Interviewer: The target is the SF3 helicase domain of the Theiler's murine encephalomyelitis virus polyprotein: IPLASLCEKFKNRHDHSVTRPEPVVVVLRGAAGQGKSVTSQIIAQSVSKMAFGRQSVYSMPPDSEYFDGYENQFSVIMDDLGQNPDGEDFTVFCQMVSSTNFLPNMAHLERKGTPFTSSFIVATTNLPKFRPVTVAHYPAVDRRITFDFTVTAGPHCTTSNGMLDI

The starting design is a 65-residue minibinder: MYYKKLFRKFFKKNETLRELDKQKFLFRSQKTGETYDFFEMAEEIFSTGFKRFSKTGSFPEKNVN

Computed backbone of the complex, before any changes:
């Protein structure tokens, strides 16, 4: 096993001089069917394509206990933020949106110690406002949001009869 | 200003963004109360994000002809 490969892993884990830019955060709010999901996917894909040179998107799993499949993608999609009744999703959100190092939970032993390095986050929610269950997190969530939009479908929404304007 | 021009060029070449713009979704800012169409919203996100990303030296300008 090459010593150089082992040294690079050690260097990455113990480089205390490395900080990261705080990610840009977009929150899209709205009821189901109002376009927040399709918009979040396209924005995350397009930002990474323009900024990183290719589509580089990690969609967080619904259970969110582990970041399995995370490979340092440029964009992260975080669906249904605020739906966890104990506020653990907000805790993870605050750890991601920071300039300090964050090591996400990884189920696979080989992946443990993987740093969070994503630069762009899109979160969706049905909530009109975030009300974290702990006081420690209440102002911390709102100040991390760079862009906070409520999405509504426009006036040209089609019906089942297929009335599309081209 | 520079990053808005860059986004506009990218938007013209990106059919997926143009197709979403045709859906006429509206985006109301929770911070200002102003309403944006998709192009206006995306332009603000991209220009702000690219400004931040360029400070890290992560945005290449290899899109020359």
């Amino acid at each position: 096993i090459p010593l150089a490969s082992l040294c690079e892993k050690f260097k990455n884990r113990h480089d205390h001089s490395v900080t990261r830019p705080e990610p840009v955060v977009v929150v899209l709010r709205g009821a189901a069917g109002q376009g927040k999901s399709v918009t979040s996917q396209i924005i995350a894909q397009s930002v990474s394509k323009m900024a990183f040179g290719r589509q580089s998107v990690y969609s967080m799993p619904p259970d969110s206990e582990y970041f399995d499949g995370y490979e340092n993608q440029f964009s992260v999609i975080m669906d249904d933020l605020g739906q966890n009744p104990d506020g653990e999703d907000f805790t993870v959100f605050c750890q991601m949106v920071s300039s300090t190092n964050f090591l996400p939970n990884m189920a696979h032993l080989e992946r443990k110690g993987t740093p969070f390095t994503s630069s762009f986050i899109v979160a969706t929610t049905n909530l009109p406002k975030f009300r974290p269950v702990t006081v420690a997190h209440y102002p911390a969530v709102d100040r991390r949001i760079t862009f906070d939009f409520t999405v509504t479908a426009g006036p040209h929404c089609t019906t089942s009869n297929g009335m599309l304007d081209i | 200003m520079y990053y808005k021009k860059l986004f506009r060029k990218f938007f013209k070449k990106n059919e997926t963004l143009r197709e979403l713009d045709k859906q006429k979704f509206l985006f109301r800012s929770q911070k200002t109360g102003e309403t944006y169409d998709f192009f206006e919203m995306a332009e603000e996100i991209f220009s702000t994000g690219f400004k931040r990303f360029s400070k890290t030296g992560s945005f290449p300008e290899k899109n020359v002809n």

How does it sit?

Designer: Its first strand pairs with the target's backbone along D148 to T152. Its third helix lays I45, F46 and F53 into a hydrophobic patch that includes target V47, M50, F120 and F147, while its first two helices lean on the target helix bearing I42 and S46. All structures and effects here come from comparing computed models, not from measurement.

Interviewer: What does the first trial, F38I+F53K, do to the binder?

Designer: It is expected to reduce affinity sharply. Binder I38 still meets target I43, but K53 leaves the pocket around target V47, F74 and F120 for a salt bridge with E22, and the binder shifts. Emptying that pocket probably costs more than the charge pair returns, though neither replacement is isolated.

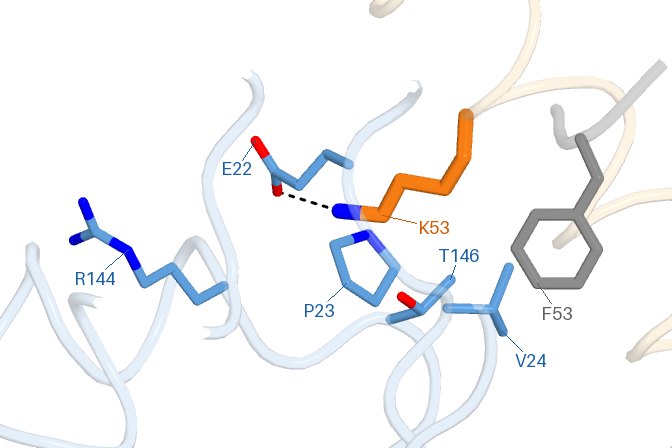
F53K near target E22, P23 and V24, with the old side chain gray, the new orange and target residues blue. Dashes in these pictures mark polar contacts in a single prediction; only those that persist from model to model count as bonds in the text.

Interviewer: What about F25E+Q30L?

Designer: Predicted affinity hardly moves, so the start remains the current lead. Binder E25 keeps target V151 but loses G35 and V38. Binder L30 gives up a hydrogen bond to target T150, yet retains the backbone pairing with D148, which may matter more.

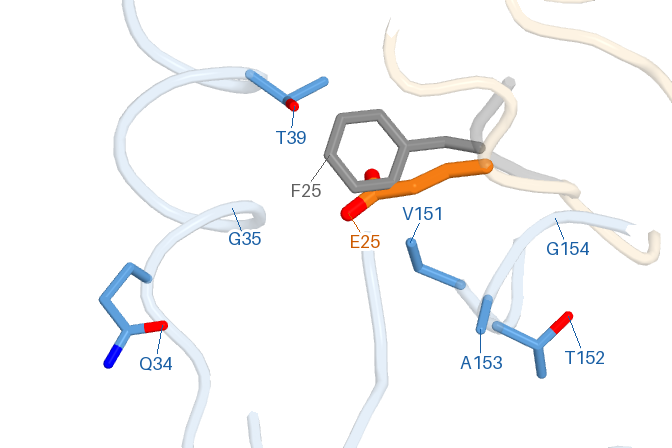
F25E beside target G35 and V151.

Interviewer: And F10M+L26Y+S29E?

Designer: This trial is expected to reduce affinity greatly. Binder M10 loses target K49, while Y26 adds contact with target G154. Binder E29 hydrogen-bonds to the backbone of target D148, but placing a carboxylate near that acidic residue and hydrophobic F149 may be costly.

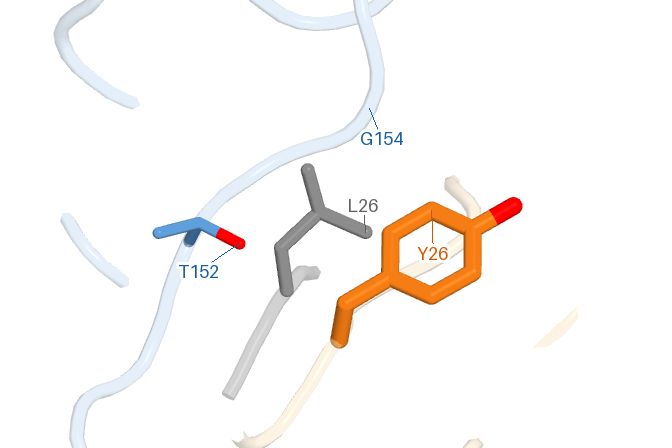
L26Y beside target T152 and G154.

Interviewer: How does F25Q+S29H+T48H fare?

Designer: A large reduction in affinity is expected. Binder Q25 trades some packing for hydrogen bonds to target Q34 and T39, H48 only grazes target F147, and the binder repositions. Its H29 still meets target F149, though that spot may suit a smaller residue.

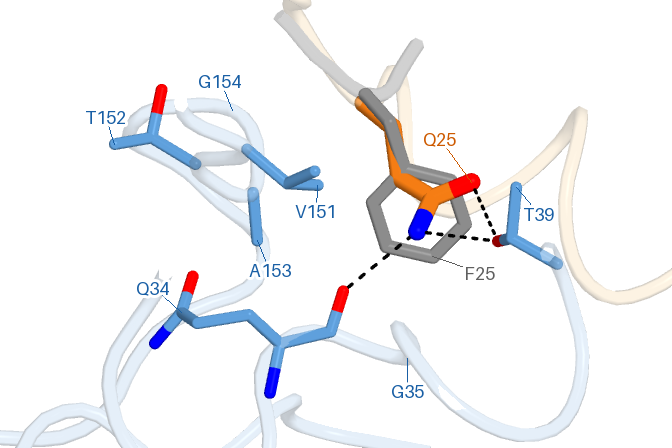
F25Q near target Q34, T39 and V151.

Interviewer: What happens with L6I+L20Q+K24G?

Designer: It is expected to enhance affinity slightly and becomes the current lead. Binder Q20 hydrogen-bonds to target T39 while staying against I42, and binder I6 eases away from target M50. Binder G24 loses target H156 but keeps its backbone bond to G154; glycine's flexibility may suit this loop.

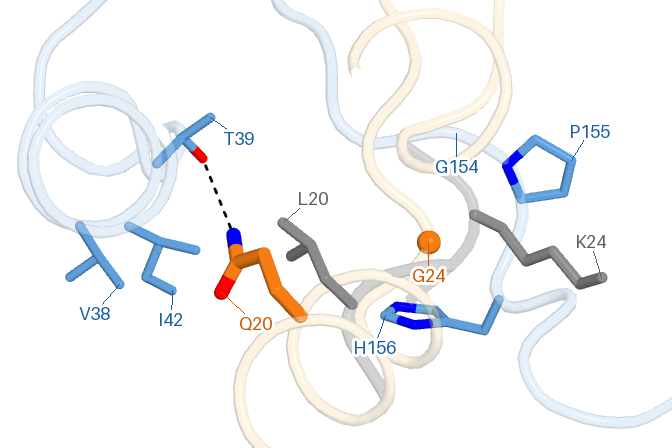
K24G and L20Q near target T39, I42 and G154.

Interviewer: From there, T16D+Q20L+M41R?

Designer: Affinity is expected to stay about level, and the current lead stands. Binder D16 only brushes target I42, L20 swaps the hydrogen bond to target T39 for packing, and R41 keeps target F149 but loses I43.

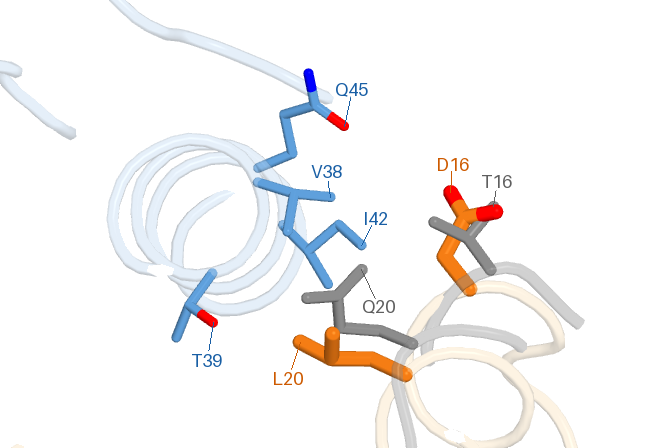
Q20L and T16D near target T39, I42 and Q45.

Interviewer: And Q20L+M41R+T56L?

Designer: That is expected to reduce affinity substantially. The two repeated replacements make the same contacts as before, and binder L56 rests on target P21 as threonine does. The difference from the previous trial lies in adding T56L or omitting T16D, but the contacts don't explain its size.

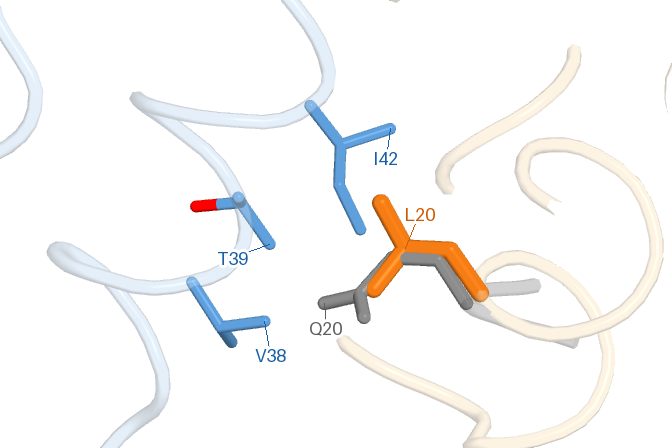
Q20L beside target V38, T39 and I42.

Interviewer: What does Q23K+F50M+P60N do?

Designer: A slight enhancement of affinity is expected, and all three carry forward. Binder K23 gains a backbone hydrogen bond with target T158, which doesn't directly use its charge. The binder's M50 keeps target A51 but loses the target's M50, and binder N60 just reaches A51. The new bond may help.

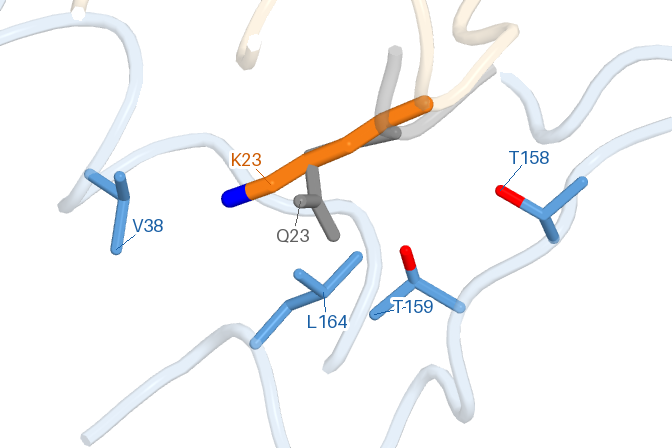
Q23K near target T158 and T159.

Interviewer: How about T48V+R52K+S58L?

Designer: Expected affinity is essentially unchanged, so none is kept. Binder V48 preserves contact with target F147, and L58 settles against target P21. Binder K52 holds the backbone of target E22 but releases P23 and V24, so gains and losses may cancel.

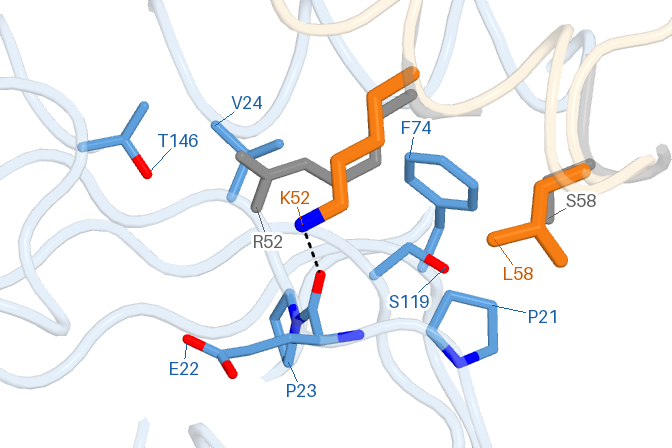
R52K and S58L near target P21, E22 and V24.

Interviewer: And I6L+Q20L+R52K?

Designer: This set is expected to enhance affinity a little, making it the current lead. Both starting leucines return, with L20 lying against target T39 and I42, a reasonable site for a nonpolar side chain. Binder K52 again keeps only target E22. Since Q20L and R52K also appear in neutral trials, neither earns individual credit.

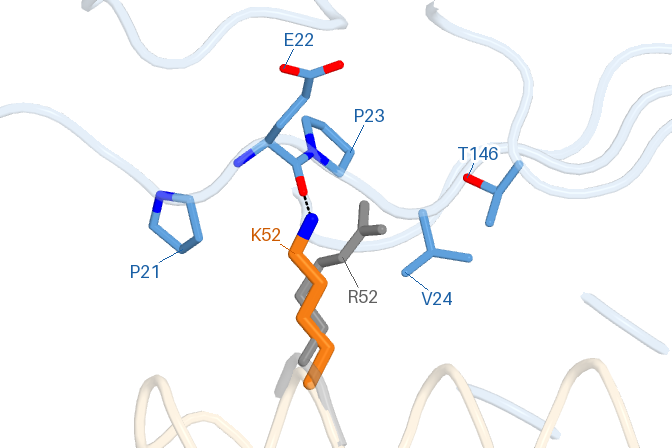
R52K beside target E22, P23 and V24.

Interviewer: What comes of T16D+S58L?

Designer: The pair is expected to enhance affinity slightly and joins the current lead. Binder D16 keeps contact with target I42, while L58 lightly skims target P21, A51, F74 and S119. Elsewhere, binder L20 gains target V38 and F25 gains target A153, so the benefit may be indirect.

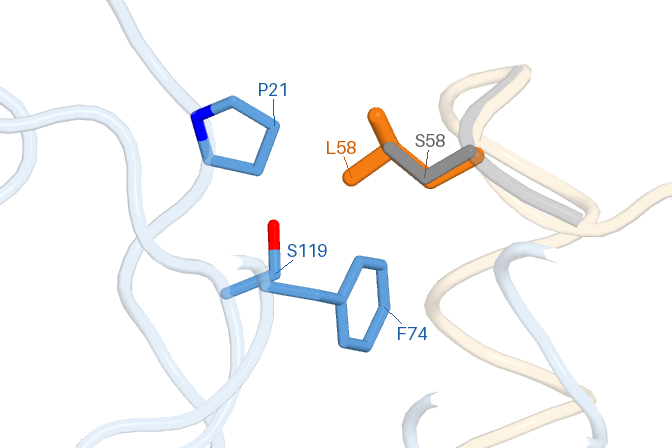
S58L near target P21, F74 and S119.

Interviewer: What about L26W+Q30H+F38A?

Designer: It is expected to reduce affinity and is set aside. Binder W26 keeps the backbone bond to target T152, and H30 exchanges target R29 and P128 for F149 and T150. Binder A38 no longer reaches target T39 or I43, and that lost hydrophobic cover is a plausible cause.

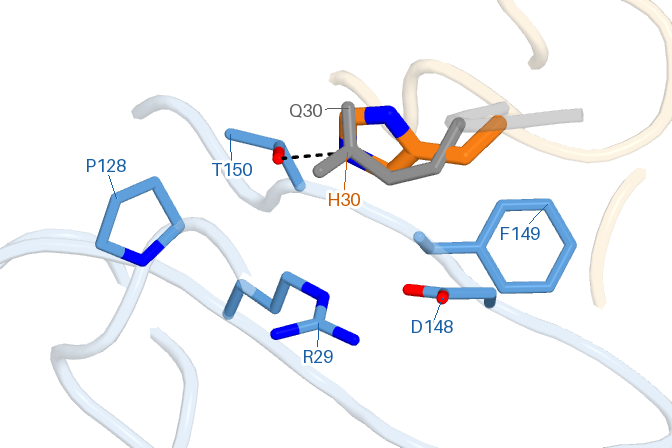
Q30H near target D148, F149 and T150.

Interviewer: And Q30H+F38Y+L58M?

Designer: Little change in affinity is expected, so the current lead stays. Binder H30 behaves as before, Y38 loosely covers target T39, I42 and I43, and M58 meets target F74. This suggests that the previous loss owes more to F38A or L26W than to Q30H.

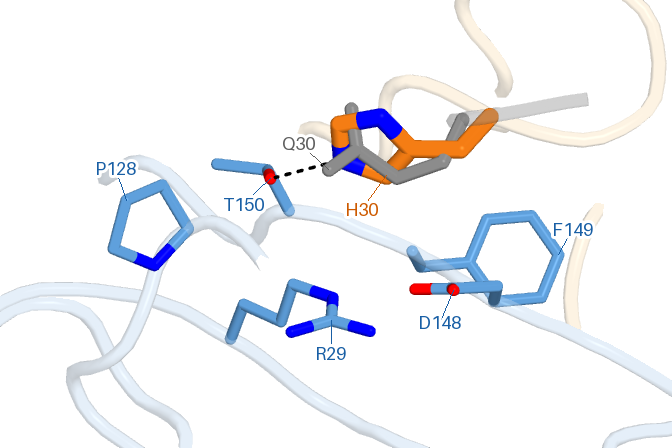
Q30H with target R29, P128 and D148.

Interviewer: How does L20M+F25H+R28Y fare?

Designer: Predicted affinity is much the same, and these replacements aren't kept. Binder M20 matches leucine's contacts, and Y28 retains the backbone bond to target T150. Binder H25 loses target Q34, G35, V38 and T159 but gains L164 and a hydrogen bond to G154, perhaps an even trade.

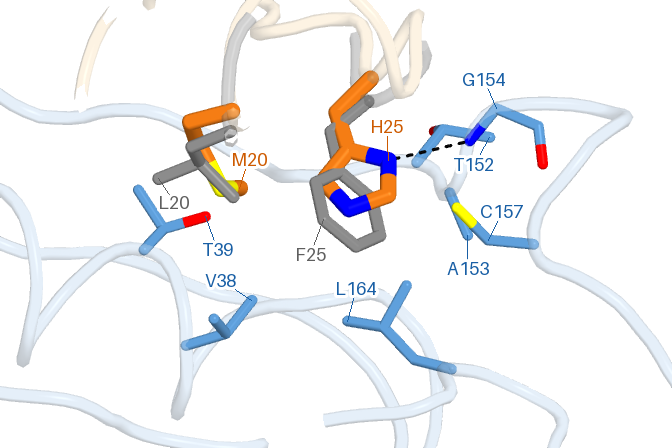
F25H and L20M near target V38, G154 and C157.

Interviewer: Which design is best overall?

Designer: The one carrying T16D+Q23K+K24G+F50M+R52K+S58L+P60N. Its interface is confidently modelled, and together these replacements are expected to enhance affinity greatly over the start. Its sequence is: MYYKKLFRKFFKKNEDLRELDKKGFLFRSQKTGETYDFFEMAEEIFSTGMKKFSKTGLFNEKNVN

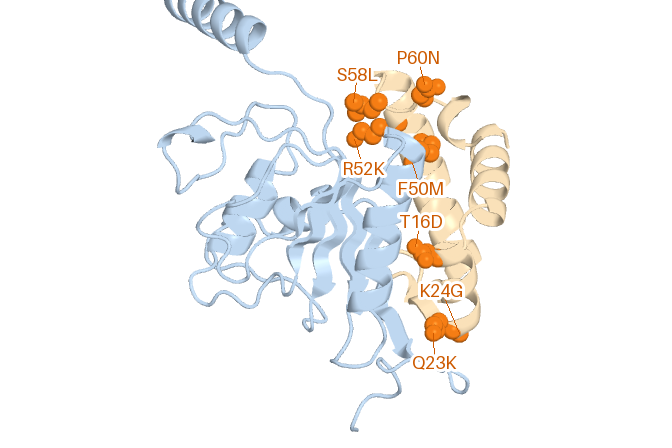
The final complex, with the target pale blue, the binder pale orange and side chains that differ from the start as orange spheres.

Interviewer: So what does this target want from a binder?

Designer: The predictions favor backbone pairing from binder positions 24, 26, 28 and 30 to target G154, T152, T150 and D148. Beside that, they favor hydrophobic side chains: binder F27 on target F149, F38 on target I43, I45 on target F147, F46 on target V47 and M50, and F53 in the pocket around target F74 and F120. Binder positions 20, 25 and 30 appear to accept varied chemistry.

The cautions are inferred from combined replacements. On the binder, the predictions lean against lysine at 53, shrinking the ring at 38, enlarging S29, and putting large aromatics at 26, and possibly against histidine at 48 or leucine at 56. They favor keeping the hydrophobic patch covered over trading it for new polar contacts.